# Talking Through a Nanobody Interface, One Edit at a Time

The target is a thioesterase family protein from Actinomycetes, and this is the sequence used: MGRWRLGLFTAEHHLAYYSELREGDSFSVHARVLDRSDKAVHMMTFLLDRERDRLSNTLEILLVHVDLEQRRATPLPRDIATALDGFLAMSAALGWDAPTCGAMRIRR
The binder is a nanobody, with residues numbered straight along the chain, and it starts as: EVQLVESGGGLVQAGGSLRLSCAASGSIGIILAMGWYRQAPGKQRVVVASIEGGGNTAYSNSVKGRFTISRDNAKNTVYLQMNSLKPEDTAVYYCWLFDSGFIFYWGQGTQVTVSS

Predicted structure:
């Protein structure tokens, strides 16, 4: 069984709370990749209240691939970058804008 | 630690069908997405199909209408139903998973060979 792990560093995150989710409630999580560079990923997760069919919260996050020995940003492996491009395409096809905070972006 | 166990590959004649499975086990966070790549000999690895945690799916144009990705949330398992197989579908098919810890995993792949 082959596996490769990606060393990602959380650079920024922003949690927005919209409605209560109570203990025991059914929920699901939806994820969108909003942007990526050769070294970083901008994404959002959505926690959906399945009991009441509404959004509970969003988590907007900026992740950076870091070489742990040199402690500096380094290019994403090709395989990972390709997978992220697939997610980005899936996100773009949804036809609606992610509710970003407006202050988070990949610096190029 | 997360492990991905792939199965269902093999040799099939053109026009046939195969169903690939990939079971995830271990210390899995919430699964944000799973999917399949494939890599044909001498070619770059390409995305085949993806499914995200809310159930939305995406397919490459070359497989749309012939392949169906689905997920059994209770088993942390993703499936790829491959119908109307063609020789150009011959490749190693890799399962991948991205979880809430923001860790990307992939398996060692399973060979699919479609003979004319």
């Amino acid at each position: 069984m082959g596996r490769w792990r990606l060393g990602l560093f959380t650079a920024e995150h922003h949690l927005a709370y919209y409605s209560e989710l109570r203990e025991g409630d059914s929920f699901s999580v939806h994820a969108r990749v909003l942007d990526r560079s050769d070294k970083a990923v901008h994404m959002m997760t959505f926690l959906l209240d399945r009991e009441r069919d509404r959004l509970s919260n969003t988590l907007e996050i900026l992740l950076v691939h870091v070489d742990l020995e040199q402690r500096r940003a380094t290019p994403l492996p090709r395989d990972i970058a390709t997978a992220l491009d697939g997610f980005l395409a899936m996100s773009a096809a949804l036809g609606w804008d992610a509710p970003t905070c407006g202050a988070m972006r990949i610096r190029r | 630690e997360v492990q991905l166990v792939e199965s269902g590959g093999g040799l099939v004649q053109a026009g046939g069908s195969l169903r690939l499975s990939c079971a995830a086990s271990g210390s899995i966070g919430i699964i944000l997405a799973m999917g399949w790549y494939r890599q044909a000999p001498g070619k770059q690895r390409v995305v085949v199909a993806s499914i995200e945690g809310g159930g939305n799916t995406a397919y490459s144009n070359s497989v749309k209408g012939r392949f169906t990705i689905s997920r059994d949330n209770a088993k942390n398992t993703v499936y790829l139903q491959m119908n109307s197989l063609k020789p150009e579908d011959t490749a190693v098919y890799y399962c991948w998973l991205f979880d809430s810890g923001f860790i990307f995993y992939w398996g060692q792949g399973t060979q699919v060979t479609v003979s004319s």

Every structure here, and every verdict on whether an edit helps or hurts binding, comes from computation; none has been checked by experiment.

## CDR2 and CDR3: Asn56 and Ile103

Round 1 pairs N56L in CDR2 with I103P in CDR3. Together they are predicted to destabilize the complex strongly, so the starting nanobody remains the working design. In it, the binder's Asn56 lightly touches the target's His30, Met90 and Leu94, while Ile103 lies against the target's Arg5. With both edits in, the model no longer places the binder reliably. Proline is smaller and more rigid than isoleucine, which may cost the loop its fit beside Arg5, but the two edits are never separated.

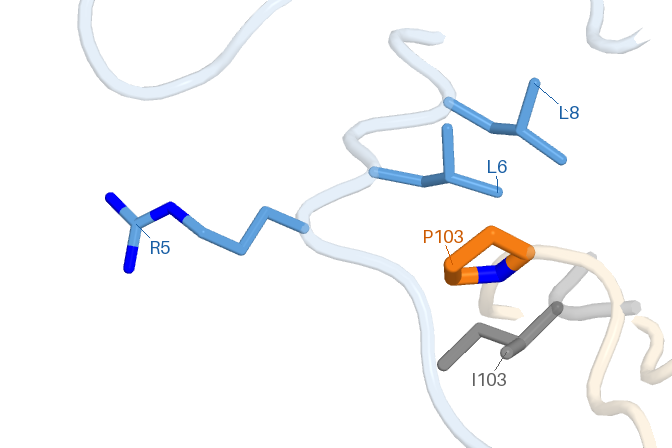
I103P in close-up, with the old side chain in gray, the new one in orange, and the target's Arg5, Leu6 and Leu8 in blue. Throughout, dashed lines are the polar contacts of just the one model drawn; a bond that most other predictions lack is treated as absent in the text.

## CDR1 and CDR2: between strand and helix

Round 2 takes L32T in CDR1 together with E52Y in CDR2. The pair is computed to be highly unfavorable, and neither edit is kept. Before the change, the binder's Leu32 rests on the target's Ala31 and its Glu52 sits against the target's Met90. Afterwards there is no dependable placement to read contacts from. Threonine is more polar than leucine, which probably suits a nonpolar neighbor like Ala31 less well, though the tyrosine could equally be to blame.

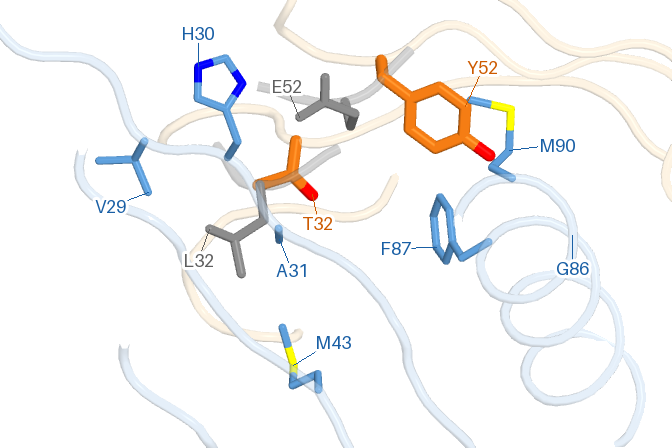
L32T and E52Y in close-up, with the target's Val29, His30, Ala31, Met43, Gly86, Phe87 and Met90.

Round 3 is a single edit in CDR1, A33G, and it is predicted to stabilize the complex by a large margin. It becomes part of the working design. The binder's Ala33 had been in contact with the target's Phe87; Gly33 only grazes it. Elsewhere, the binder's Tyr37 now lies against the target's Asp79, while Gln108 loses its side-chain hydrogen bond to the backbone of the target's Met1. The likeliest reason is size, since glycine leaves more room beside the bulky Phe87. Even so, this modest reshuffling of contacts doesn't account for so large a gain.

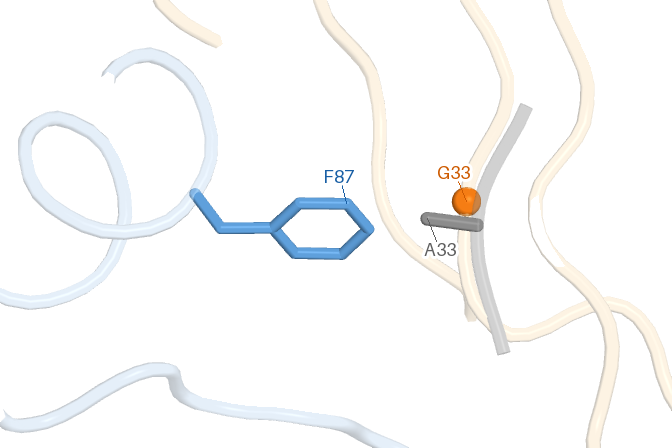
A33G in close-up, beside the target's Phe87.

Round 4 stays in CDR1 with I30G and L32M. This pair is predicted to be helpful, a clear gain though not described as a large one, and both edits join the working design. The binder's Ile30 had leaned on the target's Phe27 and Val29; Gly30 just brushes Val29. Residue 32 goes the other way: leucine touched the target's Ala31 and Thr45, and methionine keeps both and adds Val29. The binder's Val47 also gains a backbone hydrogen bond to the target's Thr82, while Glu52 loses one to the backbone of Ala31. Methionine's longer nonpolar side chain may explain the added contact, but how much credit each edit deserves is unknown.

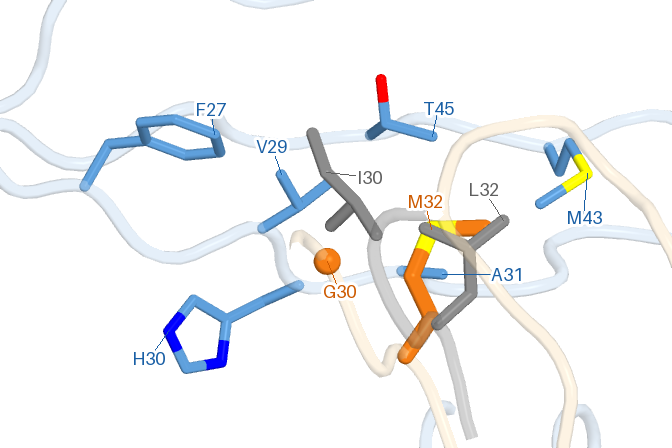
I30G and L32M in close-up, with the target's Phe27, Val29, His30, Ala31, Met43 and Thr45.

Round 5 moves to CDR2 with I51F. On its own, this edit is predicted to be very harmful, and the working design keeps its isoleucine. That may be surprising, because the binder's Ile51 makes only slight contact with the target's Met90. With phenylalanine there, the model loses its confident placement of the binder. Phenylalanine is bulkier than isoleucine, so a plausible reading is that this spot has little space to spare.

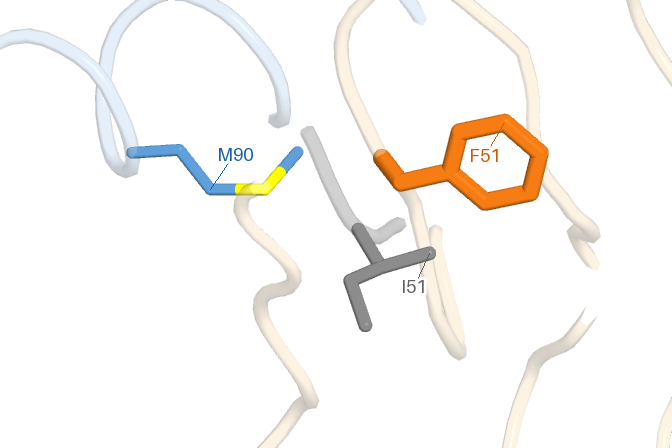
I51F in close-up, next to the target's Met90.

## CDR3 along the target's strands, with CDR2 alongside

Round 6 tries F102I in CDR3. The edit is predicted to destabilize the complex severely, and it is dropped. In the working design, the binder's Phe102 shares a backbone-to-backbone hydrogen bond with the target's Leu6, and its side chain rests on the target's Met43 and Thr45. None of this can be traced with confidence in the variant. Isoleucine is still nonpolar, so the missing aromatic ring and its bulk are the probable cause.

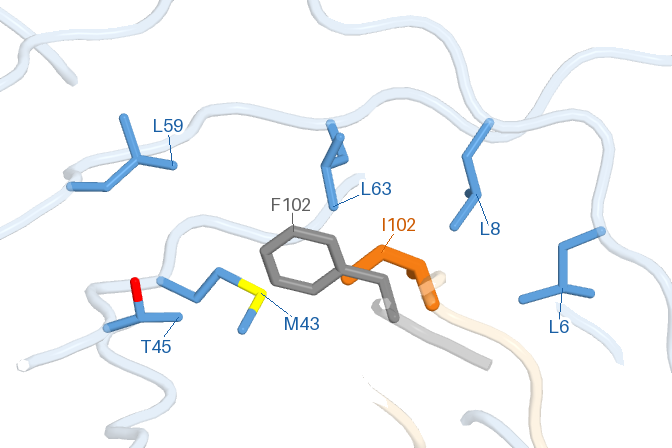
F102I in close-up, with the target's Leu6, Leu8, Met43, Thr45, Leu59 and Leu63.

Round 7 brings I51F back, now joined by Y105H in CDR3. The combination is computed to be strongly unfavorable, and the working design stands. The binder's Tyr105 normally lies against the target's Arg3, with Ile51 near Met90 as before; in the double variant, neither contact can be placed reliably. Since I51F alone already fared this badly, its added bulk is enough to explain the result, and the round says little about histidine at 105.

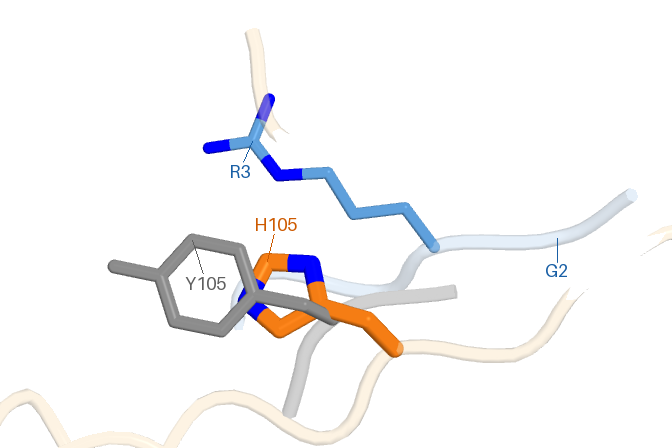
Y105H in close-up, with the target's Gly2 and Arg3.

Round 8 is S50N in CDR2. It is predicted to be harmful, and by a wide margin, so Ser50 stays. Here the model does offer a clear picture. The binder's Ser50 hardly meets the target's Gly86 and Met90, whereas Asn50 rests firmly on Met90. Yet Val47 gives up its backbone hydrogen bond to the target's Thr82, and both Val47 and Trp96 lose contact with the target's Ala83. Asparagine is larger than serine, and it may gain its own contact by disturbing those neighbors.

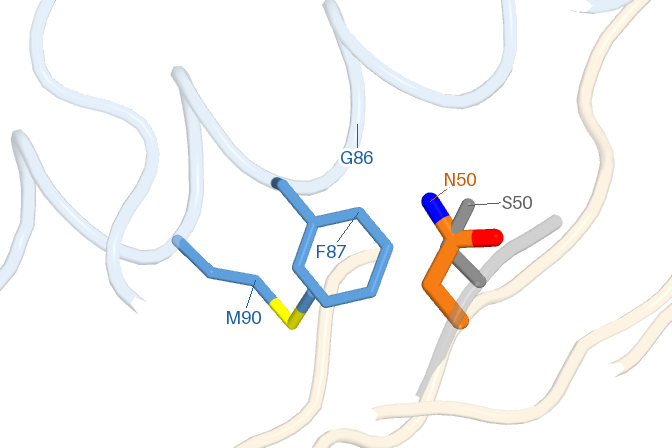
S50N in close-up, with the target's Gly86, Phe87 and Met90.

Round 9 returns to residue 105 with Y105M. The edit is predicted to destabilize the complex, plainly but less drastically than many others here, and it is not adopted. Met105 still touches the target's Arg3, just as Tyr105 did. Other contacts slip, though: Arg45 no longer rests against the target's Asp79, Val47 loses its backbone hydrogen bond to Thr82, and Gln108 comes away from Met1. An aromatic ring can sit favorably beside a positive charge such as Arg3, and methionine has no ring to offer.

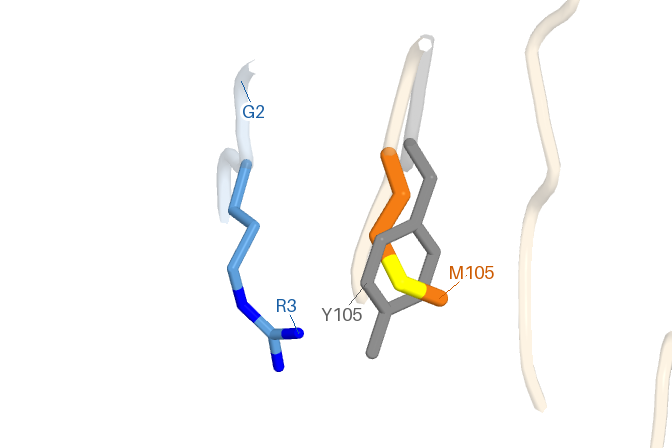
Y105M in close-up, with the target's Gly2 and Arg3.

Round 10 combines I51F with A58N, both in CDR2. The two together are predicted to be very harmful, and the working design is unchanged. The binder's Ala58 sits against the target's Gly86 and Met90, close to where Ile51 makes its light contact. The double variant has no trustworthy placement. Phenylalanine's size at 51 again suffices as an explanation, which leaves asparagine at 58 unjudged.

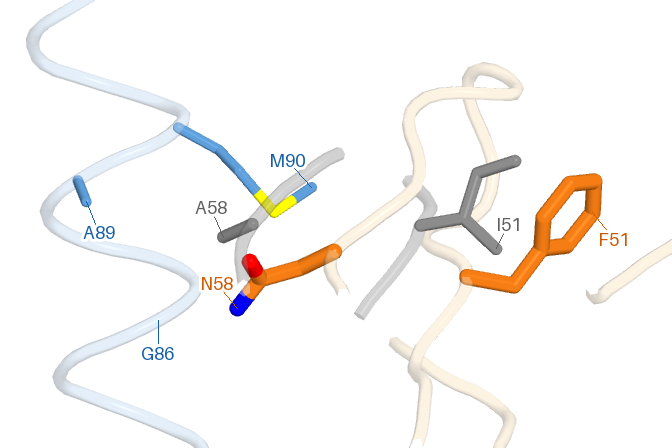
I51F and A58N in close-up, with the target's Gly86, Ala89 and Met90.

Round 11 puts A58N and Y105H together, without the change at 51. This pair is predicted to be essentially harmless: the complex comes out about as stable as before, and the working design is kept. Asn58 still meets the target's Gly86 and Met90, His105 still meets Arg3, and the binder's Ile103 now reaches Arg3 too. Histidine, like tyrosine, is aromatic, which fits its being tolerated where methionine was not.

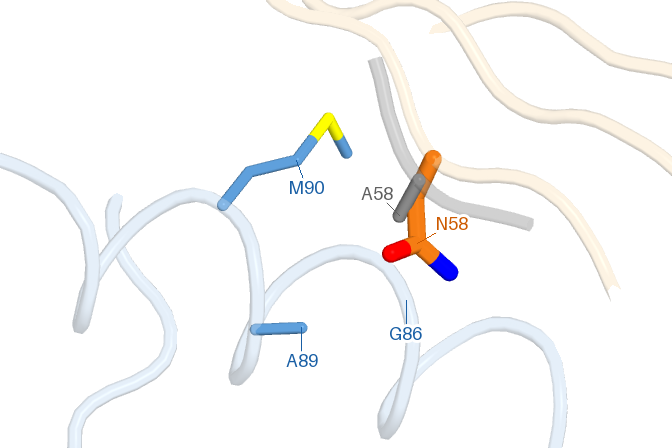
A58N in close-up, with the target's Gly86, Ala89 and Met90.

## Phe104 and the helices, with CDR1 and CDR2

Round 12 is F104M, near the end of CDR3. It is computed to be strongly unfavorable, and Phe104 remains. This binder residue shares a backbone-to-backbone hydrogen bond with the target's Trp4, while its side chain lies among the target's Ile80, Ala83, Leu84 and Phe87. The variant can't be placed with confidence. Methionine is nonpolar as well, so greasiness alone seems not to be enough; the aromatic ring appears to matter.

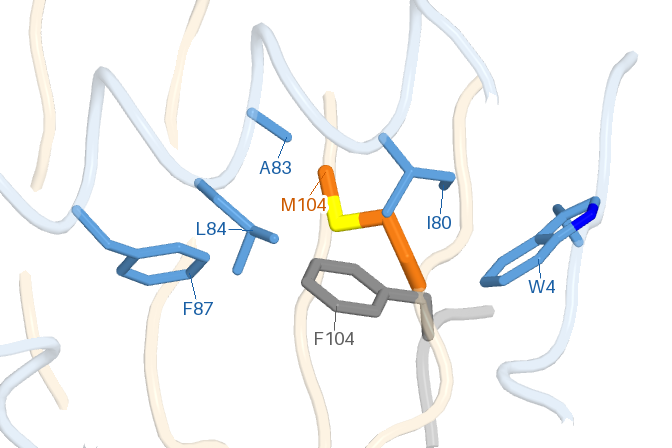
F104M in close-up, with the target's Trp4, Ile80, Ala83, Leu84 and Phe87.

Round 13 edits CDR1 and CDR2 at once, with G33T and S50R. Together they are predicted to destabilize the complex greatly, and neither is carried forward. Both starting residues are small and touch the target only faintly, Gly33 at Phe87 and Ser50 at Gly86 and Met90. Both replacements are larger, and arginine adds a charge. Crowding is a reasonable guess, but the round can't say which edit does the damage.

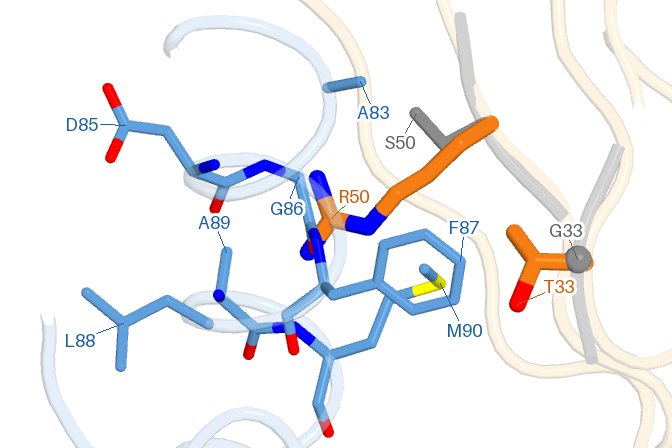
G33T and S50R laid onto the earlier design's pose, with the target's Ala83, Asp85, Gly86, Phe87, Leu88, Ala89 and Met90.

Round 14 goes back to 104 with F104N. This edit too is predicted to be severely harmful, and the working design holds. The contacts at stake are those just described, with Trp4 along the backbone and Ile80, Ala83, Leu84 and Phe87 around the side chain. Asparagine has no aromatic ring and is polar besides, a poor match for such nonpolar company.

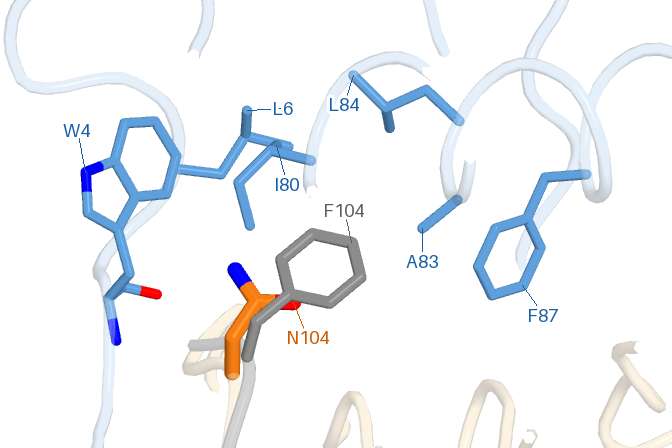
F104N laid onto the earlier design's pose, with the target's Trp4, Leu6, Ile80, Ala83, Leu84 and Phe87.

Round 15 is A58K in CDR2. Lysine here is predicted to destabilize the complex strongly, so Ala58 stays. The alanine rests on the target's Gly86 and Met90, and the lysine variant yields no reliable arrangement. Asparagine was tolerated at this position alongside Y105H, so the trouble is probably lysine's greater length and positive charge rather than polarity as such.

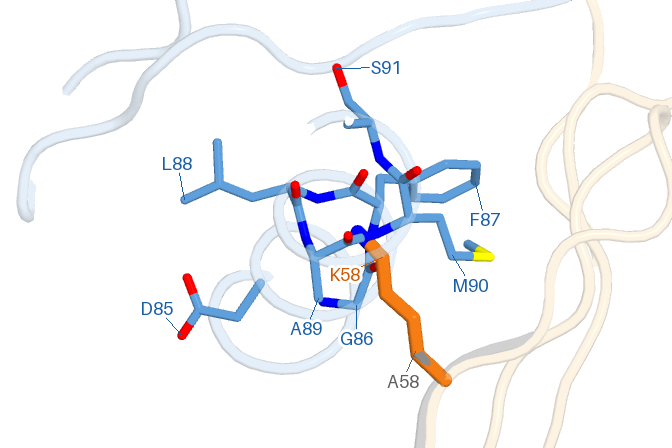
A58K laid onto the earlier design's pose, with the target's Asp85, Gly86, Phe87, Leu88, Ala89, Met90 and Ser91.

## All three CDRs, from Gly30 to Phe104

Round 16 joins I51L in CDR2 to S100T in CDR3. The pair is predicted to be neutral, leaving stability about where it was, and the working design is not replaced. Leu51 has no lasting contact with the target, and Thr100 still rests on Val29 as Ser100 did. The binder's Glu52 gains a hydrogen bond to the target's His30, while Phe102 loses touch with Thr45. Both swaps are conservative in size and polarity, which fits the small effect.

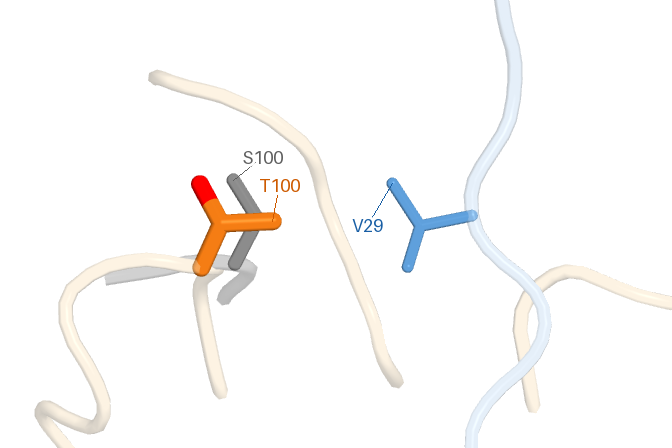
S100T in close-up, beside the target's Val29.

Round 17 couples N56M in CDR2 with F104E in CDR3. The combination is predicted to be very harmful, and it is set aside. The binder's Asn56 sits against the target's Met90, and Phe104 occupies its usual nonpolar surroundings; neither arrangement can be confirmed in the variant. A negative charge in place of an aromatic ring is the likelier culprit, given how 104 responded before, but N56M is not tested alone.

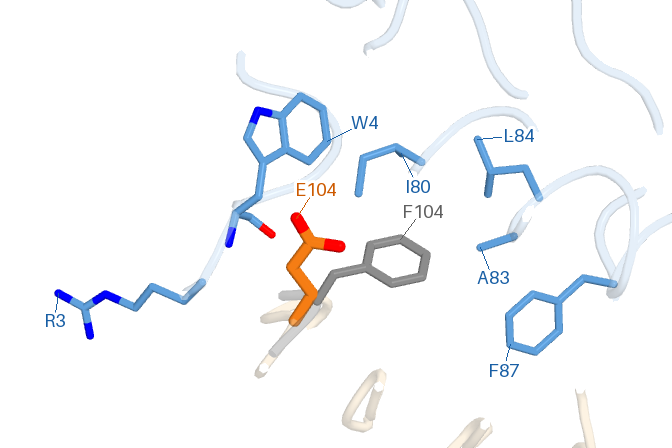
F104E laid onto the earlier design's pose, with the target's Arg3, Trp4, Ile80, Ala83, Leu84 and Phe87.

Round 18 sets G30V in CDR1 beside F98V in CDR3. Together they are computed to be highly unfavorable, and both are rejected. Gly30 only skims the target's Val29, whereas Phe98 lies against the target's Leu6, Met43 and Phe87. Valine is smaller than phenylalanine and has no ring, so it probably fills that space poorly, though the added bulk at 30 may contribute.

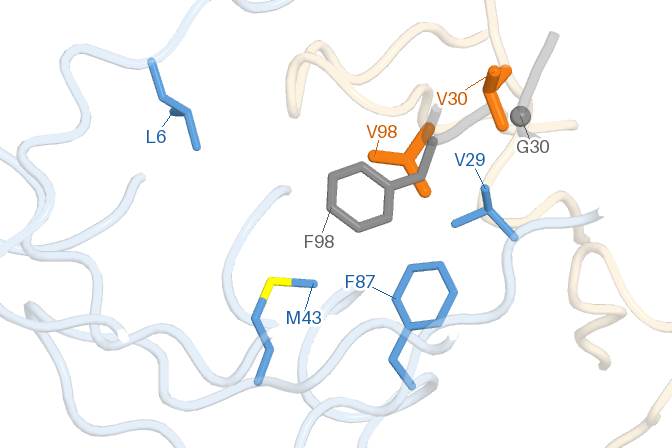
G30V and F98V in close-up, with the target's Leu6, Val29, Met43 and Phe87.

## The whole interface

The best design overall is therefore the one from round 4, which differs from the start by I30G, L32M and A33G, all in CDR1. It is predicted to bind far better than the starting nanobody.

The final sequence is: EVQLVESGGGLVQAGGSLRLSCAASGSIGGIMGMGWYRQAPGKQRVVVASIEGGGNTAYSNSVKGRFTISRDNAKNTVYLQMNSLKPEDTAVYYCWLFDSGFIFYWGQGTQVTVSS

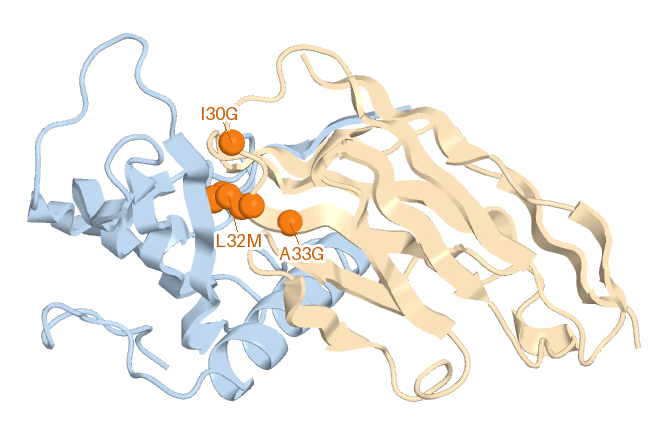
The whole final complex, with the target in pale blue, the binder in pale orange, and the side chains that differ from the start as orange spheres.

## What this target wants from a binder

The predictions favor aromatic residues in CDR3. Position 104 is the clearest case: methionine and asparagine each failed alone, and glutamate failed in company. Phenylalanine is also favored at 102, and probably at 98, where the only test came with a second edit. At 105, beside the target's Arg3, an aromatic side chain looks best, with histidine apparently as acceptable as tyrosine.

CDR1 and CDR2 seem to call for restraint. Glycine at 33 is strongly favored over alanine. Glycine at 30 and methionine at 32 helped as a pair. Position 50 favors small serine, 51 accepts leucine but not phenylalanine, and 58 tolerates alanine or asparagine but not lysine.

The framework adds charge pairing, with the binder's Glu1 to the target's Arg3 and Arg45 to Asp79. It also adds contacts from Trp106 and Gln108 at the start of the target chain. These residues were never edited, so their importance is inferred from contacts alone. What the predictions advise against is bulk near the target's Met90 and Phe87, and the loss of aromatic rings from CDR3.